Optimizing a nanobody against a DUF3293 domain-containing protein from Nitrosomonas

The target is a DUF3293 domain-containing protein from Nitrosomonas, and the binder is a nanobody; residues are numbered sequentially along each chain.

Target sequence: MTSKLPEILVAQYRLADYRVGSGTDAFIMHIDRYSAPMNKLMTAKQVSNAAIITAYNPLGRRQSAQNNREAHVTLQGALDRRAVCLIESTNLDPAGTWPDETGFCVLGVRFETVCALGLRFRQNAIVWIHNDAVPRLHLLR

Starting binder sequence: QVQLVESGGGLVQAGGSLRLSCAASGSILSKYLTGWYRQAPGKQRELVAAINRAGRTEYADSVKGRFTLSRDNAKNTVYLQMNSLKPEDTAVYYCNVLAGGLYWGQGTQVTVSS

Folding the sequences together gives this model.
Amino acid sequence: MTSKLPEILVAQYRLADYRVGSGTDAFIMHIDRYSAPMNKLMTAKQVSNAAIITAYNPLGRRQSAQNNREAHVTLQGALDRRAVCLIESTNLDPAGTWPDETGFCVLGVRFETVCALGLRFRQNAIVWIHNDAVPRLHLLR
Amino acid sequence: QVQLVESGGGLVQAGGSLRLSCAASGSILSKYLTGWYRQAPGKQRELVAAINRAGRTEYADSVKGRFTLSRDNAKNTVYLQMNSLKPEDTAVYYCNVLAGGLYWGQGTQVTVSS
Repeated sequence: MTSKLPEILVAQYRLADYRVGSGTDAFIMHIDRYSAPMNKLMTAKQVSNAAIITAYNPLGRRQSAQNNREAHVTLQGALDRRAVCLIESTNLDPAGTWPDETGFCVLGVRFETVCALGLRFRQNAIVWIHNDAVPRLHLLR
Repeated sequence: QVQLVESGGGLVQAGGSLRLSCAASGSILSKYLTGWYRQAPGKQRELVAAINRAGRTEYADSVKGRFTLSRDNAKNTVYLQMNSLKPEDTAVYYCNVLAGGLYWGQGTQVTVSS
């Protein structure tokens, strides 16, 4: 591993639950595990890729709920202009002691664009989903 | 303050097994991600296994299929079962907890002779 992030923090990201949506239609994904519901969603929306991205807690440093909400709205605006479909997501227990991190499952946006937004919002990582419906962790640092 | 105590290290012949334990103060192992790192002489520490509070585990490629991580919440202890040991597994093994910061035990020596 060539990342500057502590290995145990990367393990936490890899072991987290990534929930897409809310209510009865919600589903949970895990890194490196095939997601049948994500496959169905990408097929229904006629896209070959998706991502999970958040604006919460830049650089993995906890910040106020208000700052997180403001960043979330800003990211939403940037994604709405670009995505085929945008669904709220939740990264459950991202650092073991922090509140859940709200973000977005974004369909049909290019990998390079998602990475650029992740860097703009000072995020450590994004989750990238290829047409095989397998989420993969992509470290930005 | 987080207190972590490793035990179970020792000398073993190649192909043998050891079980390492990490005991923690309070209930911290059921709440936080726990990792096992190892450090061979002259090398950097490397993460070999991790278990989160939900019980999901991950292993370094070099130990997959040989090492198994488990947790006993009643005893506040995480175990690393090490099978099919190789001389390359010789290292000081450290328990580590991610709980707002990184907390380390003092380590236990594992020596695998050929």

Every structure here is a computer model, and every binding effect is a prediction scored from such models, not a laboratory measurement.

Step 1. The edit is p.Glu58Trp, in the second complementarity-determining region (CDR2) of the binder. Judged against the running best, here the starting design, the variant's predicted hold on the target is firmer. Glu58 lies against the target's Arg14 and Leu15 and forms a salt bridge with Arg14. Trp58 gives up the salt bridge and rests on Leu15 alone. A likely reason is that a large aromatic side chain suits the greasy leucine well enough to outweigh the lost charge pair. The edit is carried forward.

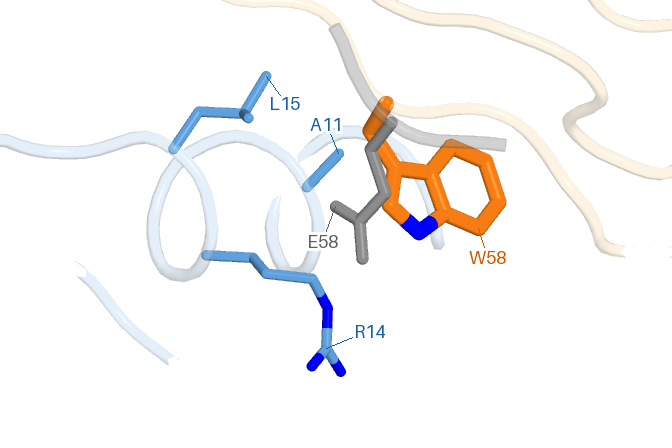
Close-up of p.Glu58Trp, with the old side chain in gray, the new one in orange and the target's Ala11, Arg14 and Leu15 in blue. Here and below, any dashes link polar atoms that lie close in one sampled model; the discussion ignores those that don't recur across predictions.

Step 2. Three edits arrive together: p.Asn52Ile in CDR2, and p.Leu98Met and p.Gly100Thr in CDR3. As far as binding the target goes, the trio is predicted to be strongly detrimental. In the running best, the Asn52 side chain hydrogen-bonds to the backbone of the target's Leu15, and Leu98 nestles against Ile8, Leu9 and Gln12; Gly100 has no steady contact. The model finds no reliable placement for the variant. Isoleucine cannot make asparagine's hydrogen bond, which may contribute, but the three effects cannot be separated. The running best stays.

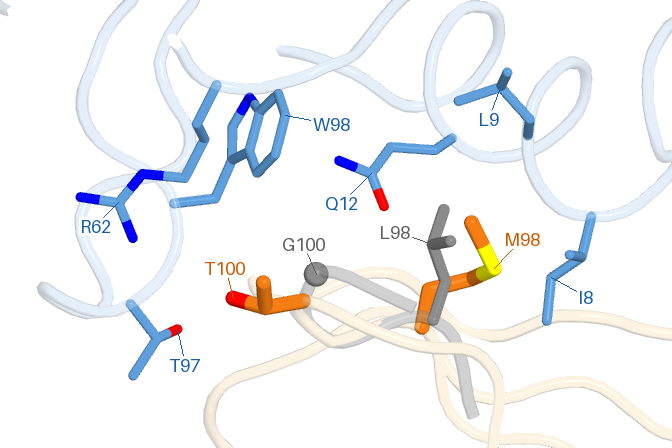
Close-up of p.Leu98Met and p.Gly100Thr, laid onto the earlier design's pose, with the target's Ile8, Leu9, Gln12, Arg62, Thr97 and Trp98.

Step 3. The edit is p.Leu33Val, in CDR1. With it in place, the binder is predicted to match the running best. Leu33 sits against the target's Ile8 and Gln12, and Val33 touches the same two residues. Valine is slightly smaller but just as nonpolar, which probably explains why so little changes. The running best keeps Leu33.

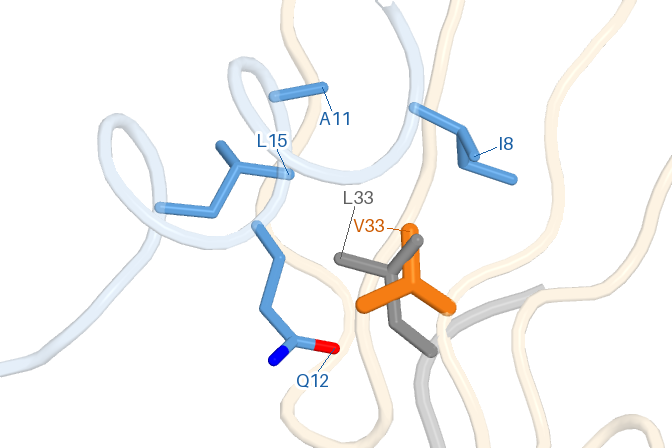
Close-up of p.Leu33Val, with the target's Ile8, Ala11, Gln12 and Leu15.

Step 4. The edits are p.Arg56Lys and p.Thr57Pro in CDR2, and p.Leu102Tyr in CDR3. Comment attached to the trio: predicted to hurt binding, and badly. Arg56 uses its side chain to hydrogen-bond to the backbone of the target's Leu15 and also lies against Leu15 and His30, despite the like charge of the target's Arg33 nearby. Thr57 and Leu102 make only slight contact, with Leu15 and Ile8 respectively. The variant has no dependable modelled pose, so the contacts cannot say which edit does the damage. The running best is unchanged.

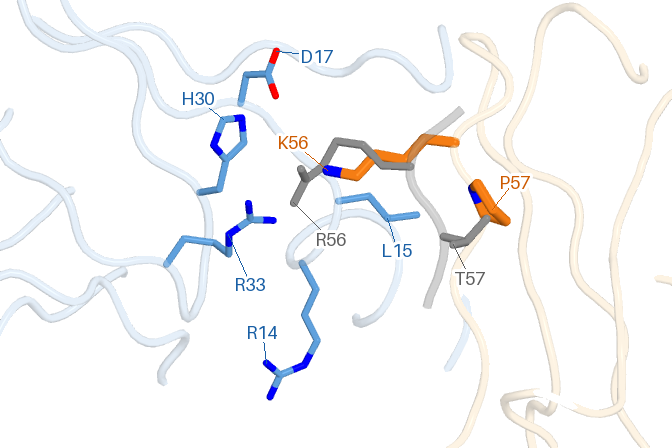
Close-up of p.Arg56Lys and p.Thr57Pro, with the target's Arg14, Leu15, Asp17, His30 and Arg33.

Step 5. The edit is p.Arg53Lys, in CDR2. With it, this binder is predicted to grip the target about the same. In the running best, the Arg53 side chain hydrogen-bonds to the backbone of the target's Pro94 and lies along Pro94 and Ala95. Lys53 does all of this too. Both side chains are long and positively charged, a plausible reason for the even result. Arg53 remains in the running best.

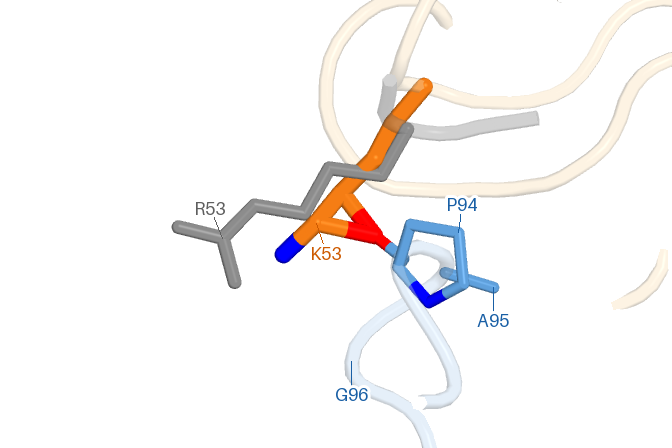
Close-up of p.Arg53Lys, with the target's Pro94, Ala95 and Gly96.

Step 6. The edits are p.Asn52Tyr in CDR2, and p.Val97Trp and p.Leu102Met in CDR3. With all three in place, the target is predicted to be engaged far worse than by the running best. Asn52 is the residue bonded to the Leu15 backbone, Val97 has no steady target contact, and Leu102 only grazes Ile8. No trustworthy pose emerges for the variant. Tyrosine is much bulkier than asparagine and may not fit in its place, though the tryptophan is also a large change and the blame stays shared. The running best stands.

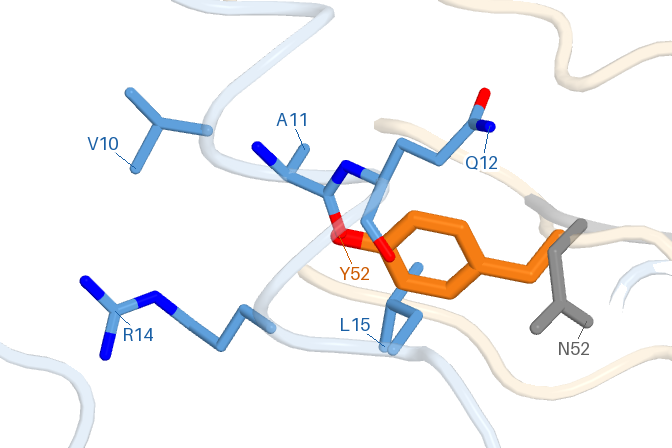
Close-up of p.Asn52Tyr, laid onto the earlier design's pose, with the target's Val10, Ala11, Gln12, Arg14 and Leu15.

Step 7. The edits are p.Thr34Leu in CDR1, p.Arg53Phe in CDR2 and p.Val97Leu in CDR3. Judged against the running best, the variant's predicted hold on the target is much looser. Thr34 makes a marginal contact with the target's Ile8, Arg53 bonds to the Pro94 backbone, and Val97 touches nothing steadily. Phenylalanine cannot supply arginine's charge or hydrogen bond, but without a reliable pose the cause remains open among the three. The running best is kept.

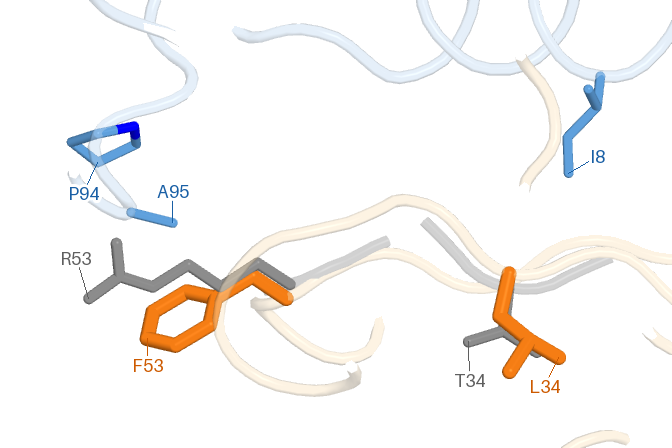
Close-up of p.Arg53Phe and p.Thr34Leu, laid onto the earlier design's pose, with the target's Ile8, Pro94 and Ala95.

Step 8. The edits are p.Ala50Leu and p.Thr57Ser in CDR2, and p.Gly100Phe in CDR3. As far as binding the target goes, this combination is predicted to be severely detrimental. Ala50 lightly meets the target's Ala11 and Leu15, Thr57 lightly meets Leu15, and Gly100 has no lasting contact. The model cannot place the variant with confidence. Two of the edits add considerable bulk, which may be hard to accommodate, but nothing here separates them. The running best carries on.

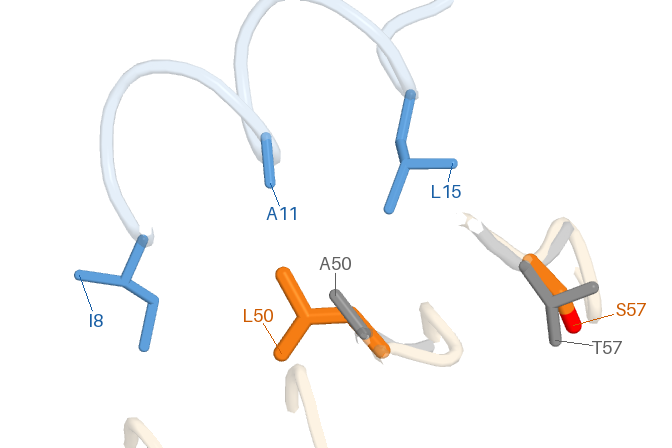
Close-up of p.Ala50Leu and p.Thr57Ser, with the target's Ile8, Ala11 and Leu15.

Step 9. The edits are p.Ala50Val in CDR2, and p.Leu98Ile and p.Leu102Met in CDR3. With them in place, the binder is predicted to underperform the running best by a wide margin. Ala50 sits lightly by Ala11 and Leu15, Leu98 is set against Ile8, Leu9 and Gln12, and Leu102 brushes Ile8. All three replacements stay nonpolar, so a loss of greasy character does not explain the result. With no reliable pose, the contacts do not either. The running best holds.

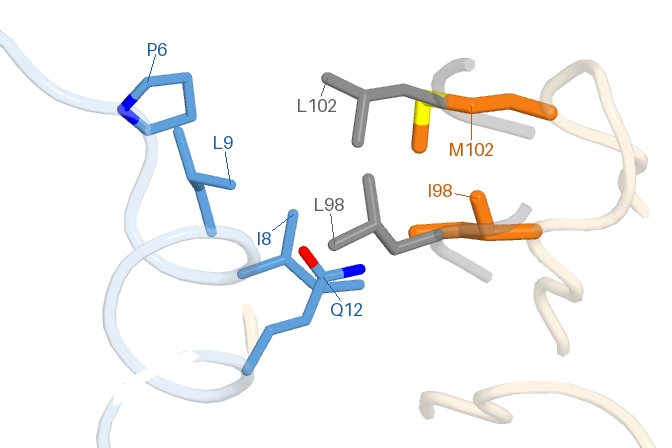
Close-up of p.Leu98Ile and p.Leu102Met, with the target's Pro6, Ile8, Leu9 and Gln12.

Step 10. The edit is p.Arg53Ile, in CDR2. Comment attached to it: predicted not to matter for binding. Arg53 loses its hydrogen bond to the Pro94 backbone, while Ile53 still lies against the target's Pro94 and Ala95. Perhaps the retained nonpolar contact makes up for the missing bond. The running best keeps Arg53.

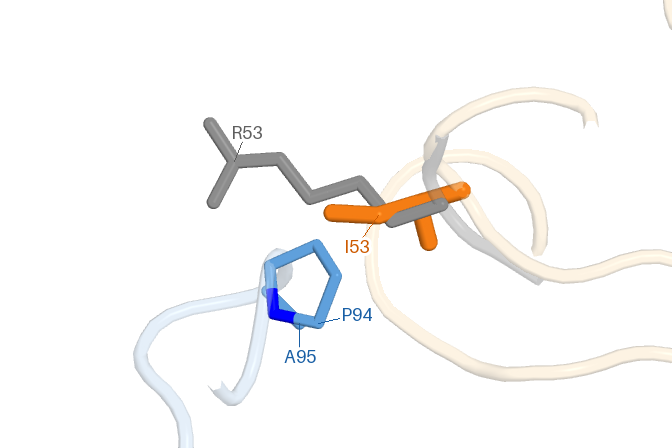
Close-up of p.Arg53Ile, with the target's Pro94 and Ala95.

Step 11. The edit is p.Tyr32Phe, in CDR1. With it, this binder is predicted to hold the target about as well as before. Tyr32 rests on the target's Thr97, and so does Phe32. The two differ only by a hydroxyl group, which seems to contribute little here; the aromatic ring is retained. Tyr32 stays in the running best.

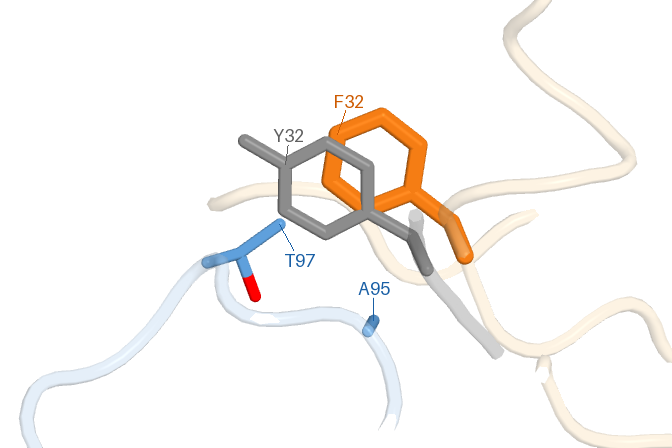
Close-up of p.Tyr32Phe, with the target's Ala95 and Thr97.

Step 12. The edit is p.Gly100Asn, in CDR3. With it in place, the target is predicted to be engaged as well as by the running best. Neither Gly100 nor Asn100 makes a steady contact with the target, which fits the lack of effect. The running best retains glycine.

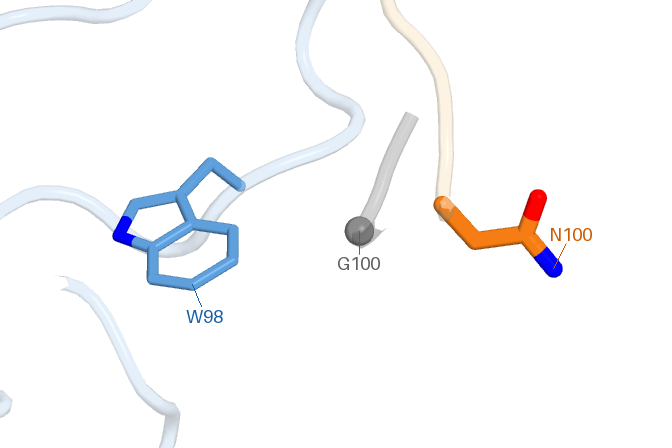
Close-up of p.Gly100Asn, with the target's Trp98.

Step 13. The edits are p.Leu33Pro in CDR1, p.Arg53Phe in CDR2 and p.Leu98Gly in CDR3. Judged against the running best, the variant's predicted hold on the target is far looser. Leu33 and Leu98 both sit against the target's Ile8 and Gln12, with Leu98 also reaching Leu9; Arg53 bonds to the Pro94 backbone. Glycine has no side chain to replace leucine's nonpolar surface, a possible factor, but the pose is unreliable and the three edits share the result. The running best remains.

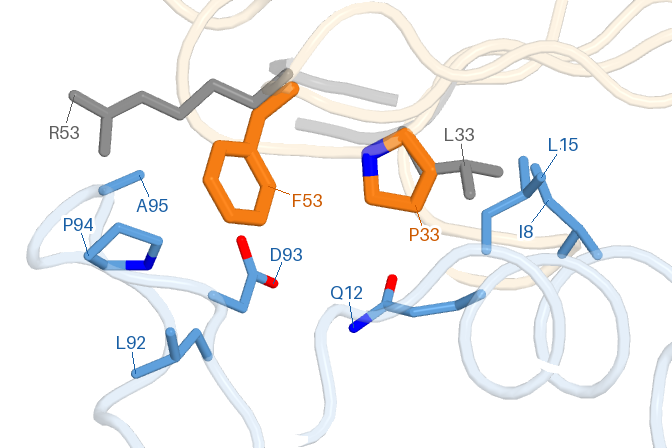
Close-up of p.Arg53Phe and p.Leu33Pro, laid onto the earlier design's pose, with the target's Ile8, Gln12, Leu15, Leu92, Asp93, Pro94 and Ala95.

Step 14. The edit is p.Ala50Val, in CDR2, now on its own. As far as binding the target goes, it is predicted to be strongly detrimental. Val50 makes fuller contact with the target's Ala11 and Leu15 than Ala50 does, yet elsewhere Asn96 loses its contact with Ile8 and Leu98 loses Leu9. The added bulk may cost the binder its fit around CDR3. This edit was also in step 9, and alone it is enough for a large predicted loss. Ala50 stays.

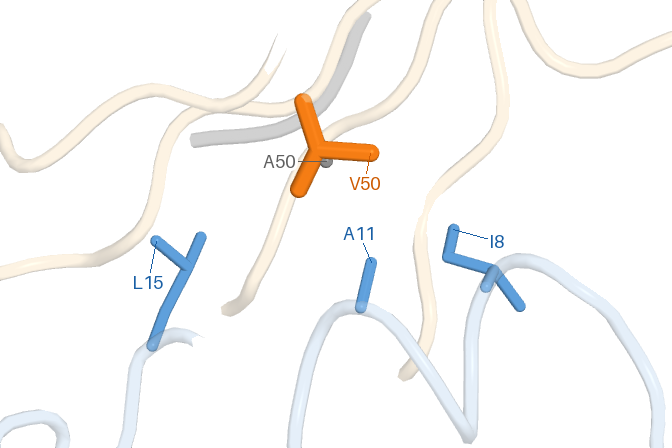
Close-up of p.Ala50Val, with the target's Ile8, Ala11 and Leu15.

Step 15. The edits are p.Tyr32Ser and p.Leu33Arg in CDR1, and p.Asn52Phe in CDR2. With these in place, the binder is predicted to underperform the running best heavily. Tyr32 rests on Thr97, Leu33 on Ile8 and Gln12, and Asn52 bonds to the Leu15 backbone. The variant has no dependable pose. Putting a charged arginine where a leucine met Ile8 is one plausible problem, and losing asparagine's hydrogen bond is another; they cannot be told apart. The running best is untouched.

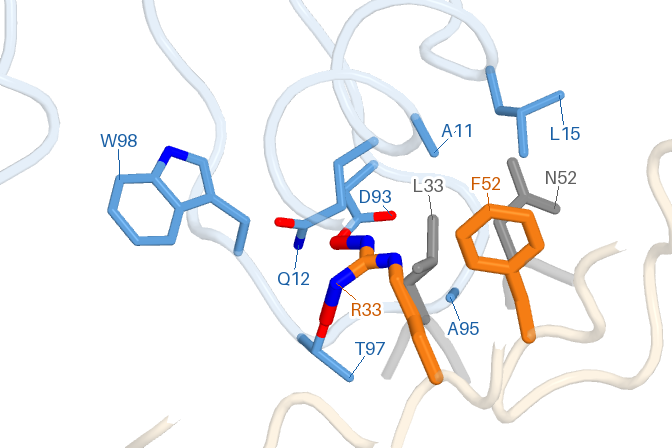
Close-up of p.Leu33Arg and p.Asn52Phe, with the target's Ala11, Gln12, Leu15, Asp93, Ala95, Thr97 and Trp98.

Step 16. The edit is p.Leu98Lys, in CDR3. Comment attached to it: predicted to hurt binding, plainly though not drastically. Lys98 still meets the target's Ile8 and Gln12 and gains a hydrogen bond to Gln12, but it loses Leu9. Around it, Leu47 gains contact with Ile8, while Tyr37 and Asn96 lose theirs. A charged side chain is probably a poor match for this nonpolar patch, even with a new hydrogen bond. Leu98 is kept.

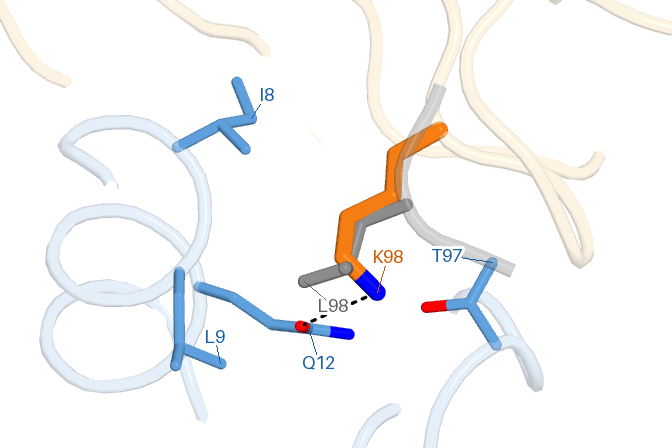
Close-up of p.Leu98Lys, with the target's Ile8, Leu9, Gln12 and Thr97.

Step 17. The edit is p.Arg56Gln, in CDR2. With it, this binder is predicted to grip the target much worse. Arg56 bonds through its side chain to the Leu15 backbone and lies against Leu15 and His30. No reliable pose is found for Gln56. Glutamine is polar but shorter and uncharged, so it may not be able to stand in for arginine, even though the target's Arg33 is close by. The running best keeps Arg56.

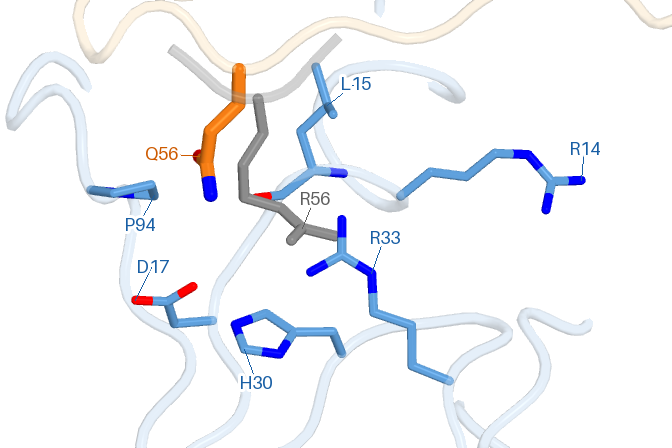
Close-up of p.Arg56Gln, with the target's Arg14, Leu15, Asp17, His30, Arg33 and Pro94.

Step 18. The edits are p.Leu33Val in CDR1, p.Ala54Gly in CDR2 and p.Leu102Glu in CDR3. With all three in place, the target is predicted to be engaged better than by the running best. Val33 keeps Ile8 and Gln12, Gly54 comes lightly up to Asp93, and Glu102 settles against Pro6 and Ile8, where Leu102 made only slight contact with Ile8. Leu98 loses Gln12. The wider contact of Glu102 may help, but the gain belongs to the set; p.Leu33Val alone made no difference in step 3. All three edits are carried forward.

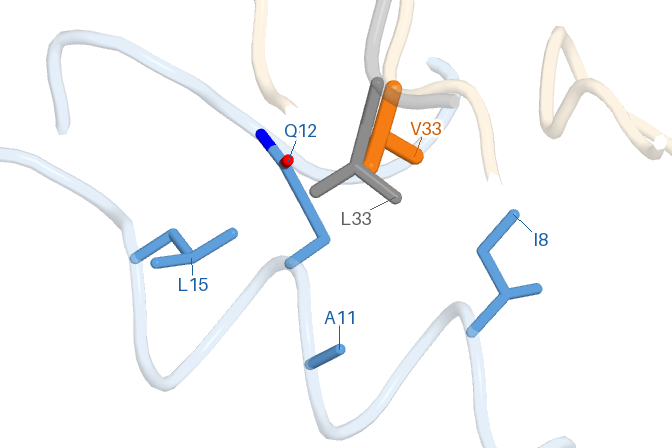
Close-up of p.Leu33Val, with the target's Ile8, Ala11, Gln12 and Leu15.

The overall best is the design from step 18, which carries p.Glu58Trp, p.Leu33Val, p.Ala54Gly and p.Leu102Glu. It is predicted to bind far better than the starting design, with a confidently modelled interface.

Final binder sequence: QVQLVESGGGLVQAGGSLRLSCAASGSILSKYVTGWYRQAPGKQRELVAAINRGGRTWYADSVKGRFTLSRDNAKNTVYLQMNSLKPEDTAVYYCNVLAGGEYWGQGTQVTVSS

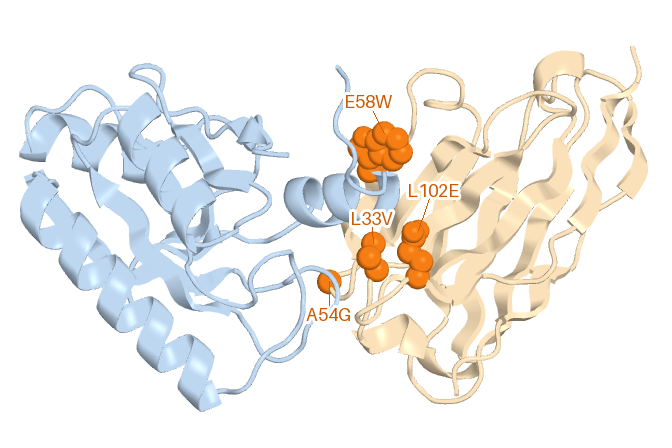
The whole final complex, with the target in pale blue, the binder in pale orange and the side chains that differ from the start as orange spheres.

What this target wants from a binder. The predictions favor a nonpolar surface against the target's helix, around Ile8, Leu9 and Leu15, backed by a few well-placed polar side chains. At position 58, tryptophan on Leu15 is preferred to glutamate. At position 98, leucine is preferred to lysine; methionine, isoleucine and glycine appeared only in failing combinations, so their own effects are unknown. Position 33 accepts leucine or valine, while proline and arginine are unresolved for the same reason.

Position 50 calls for a small side chain: valine alone is predicted to be very costly, and leucine fared badly in company. Position 56 calls for arginine, which reaches the Leu15 backbone; glutamine alone fails, and lysine failed alongside other edits. Asn52 bonds to that same backbone and is best kept, although isoleucine, tyrosine and phenylalanine were never tried there singly.

The edge of the site is more forgiving. Position 53 tolerates arginine, lysine or isoleucine, and in the final model Arg53 forms salt bridges with the target's Asp93 and Asp100; phenylalanine is doubtful, having appeared only in two failing sets. Position 32 takes tyrosine or phenylalanine. Position 100 makes no steady contact and tolerates asparagine. Glutamate at 102 and glycine at 54 belong to the best design, but their separate worth is untested.

Tyr37, Leu47 and Asn96 were never changed. They meet Glu7 or Ile8 in the final model, so keeping them is the cautious choice. Above all, the predictions warn against extra bulk at position 50, charge at position 98 and the loss of arginine at position 56.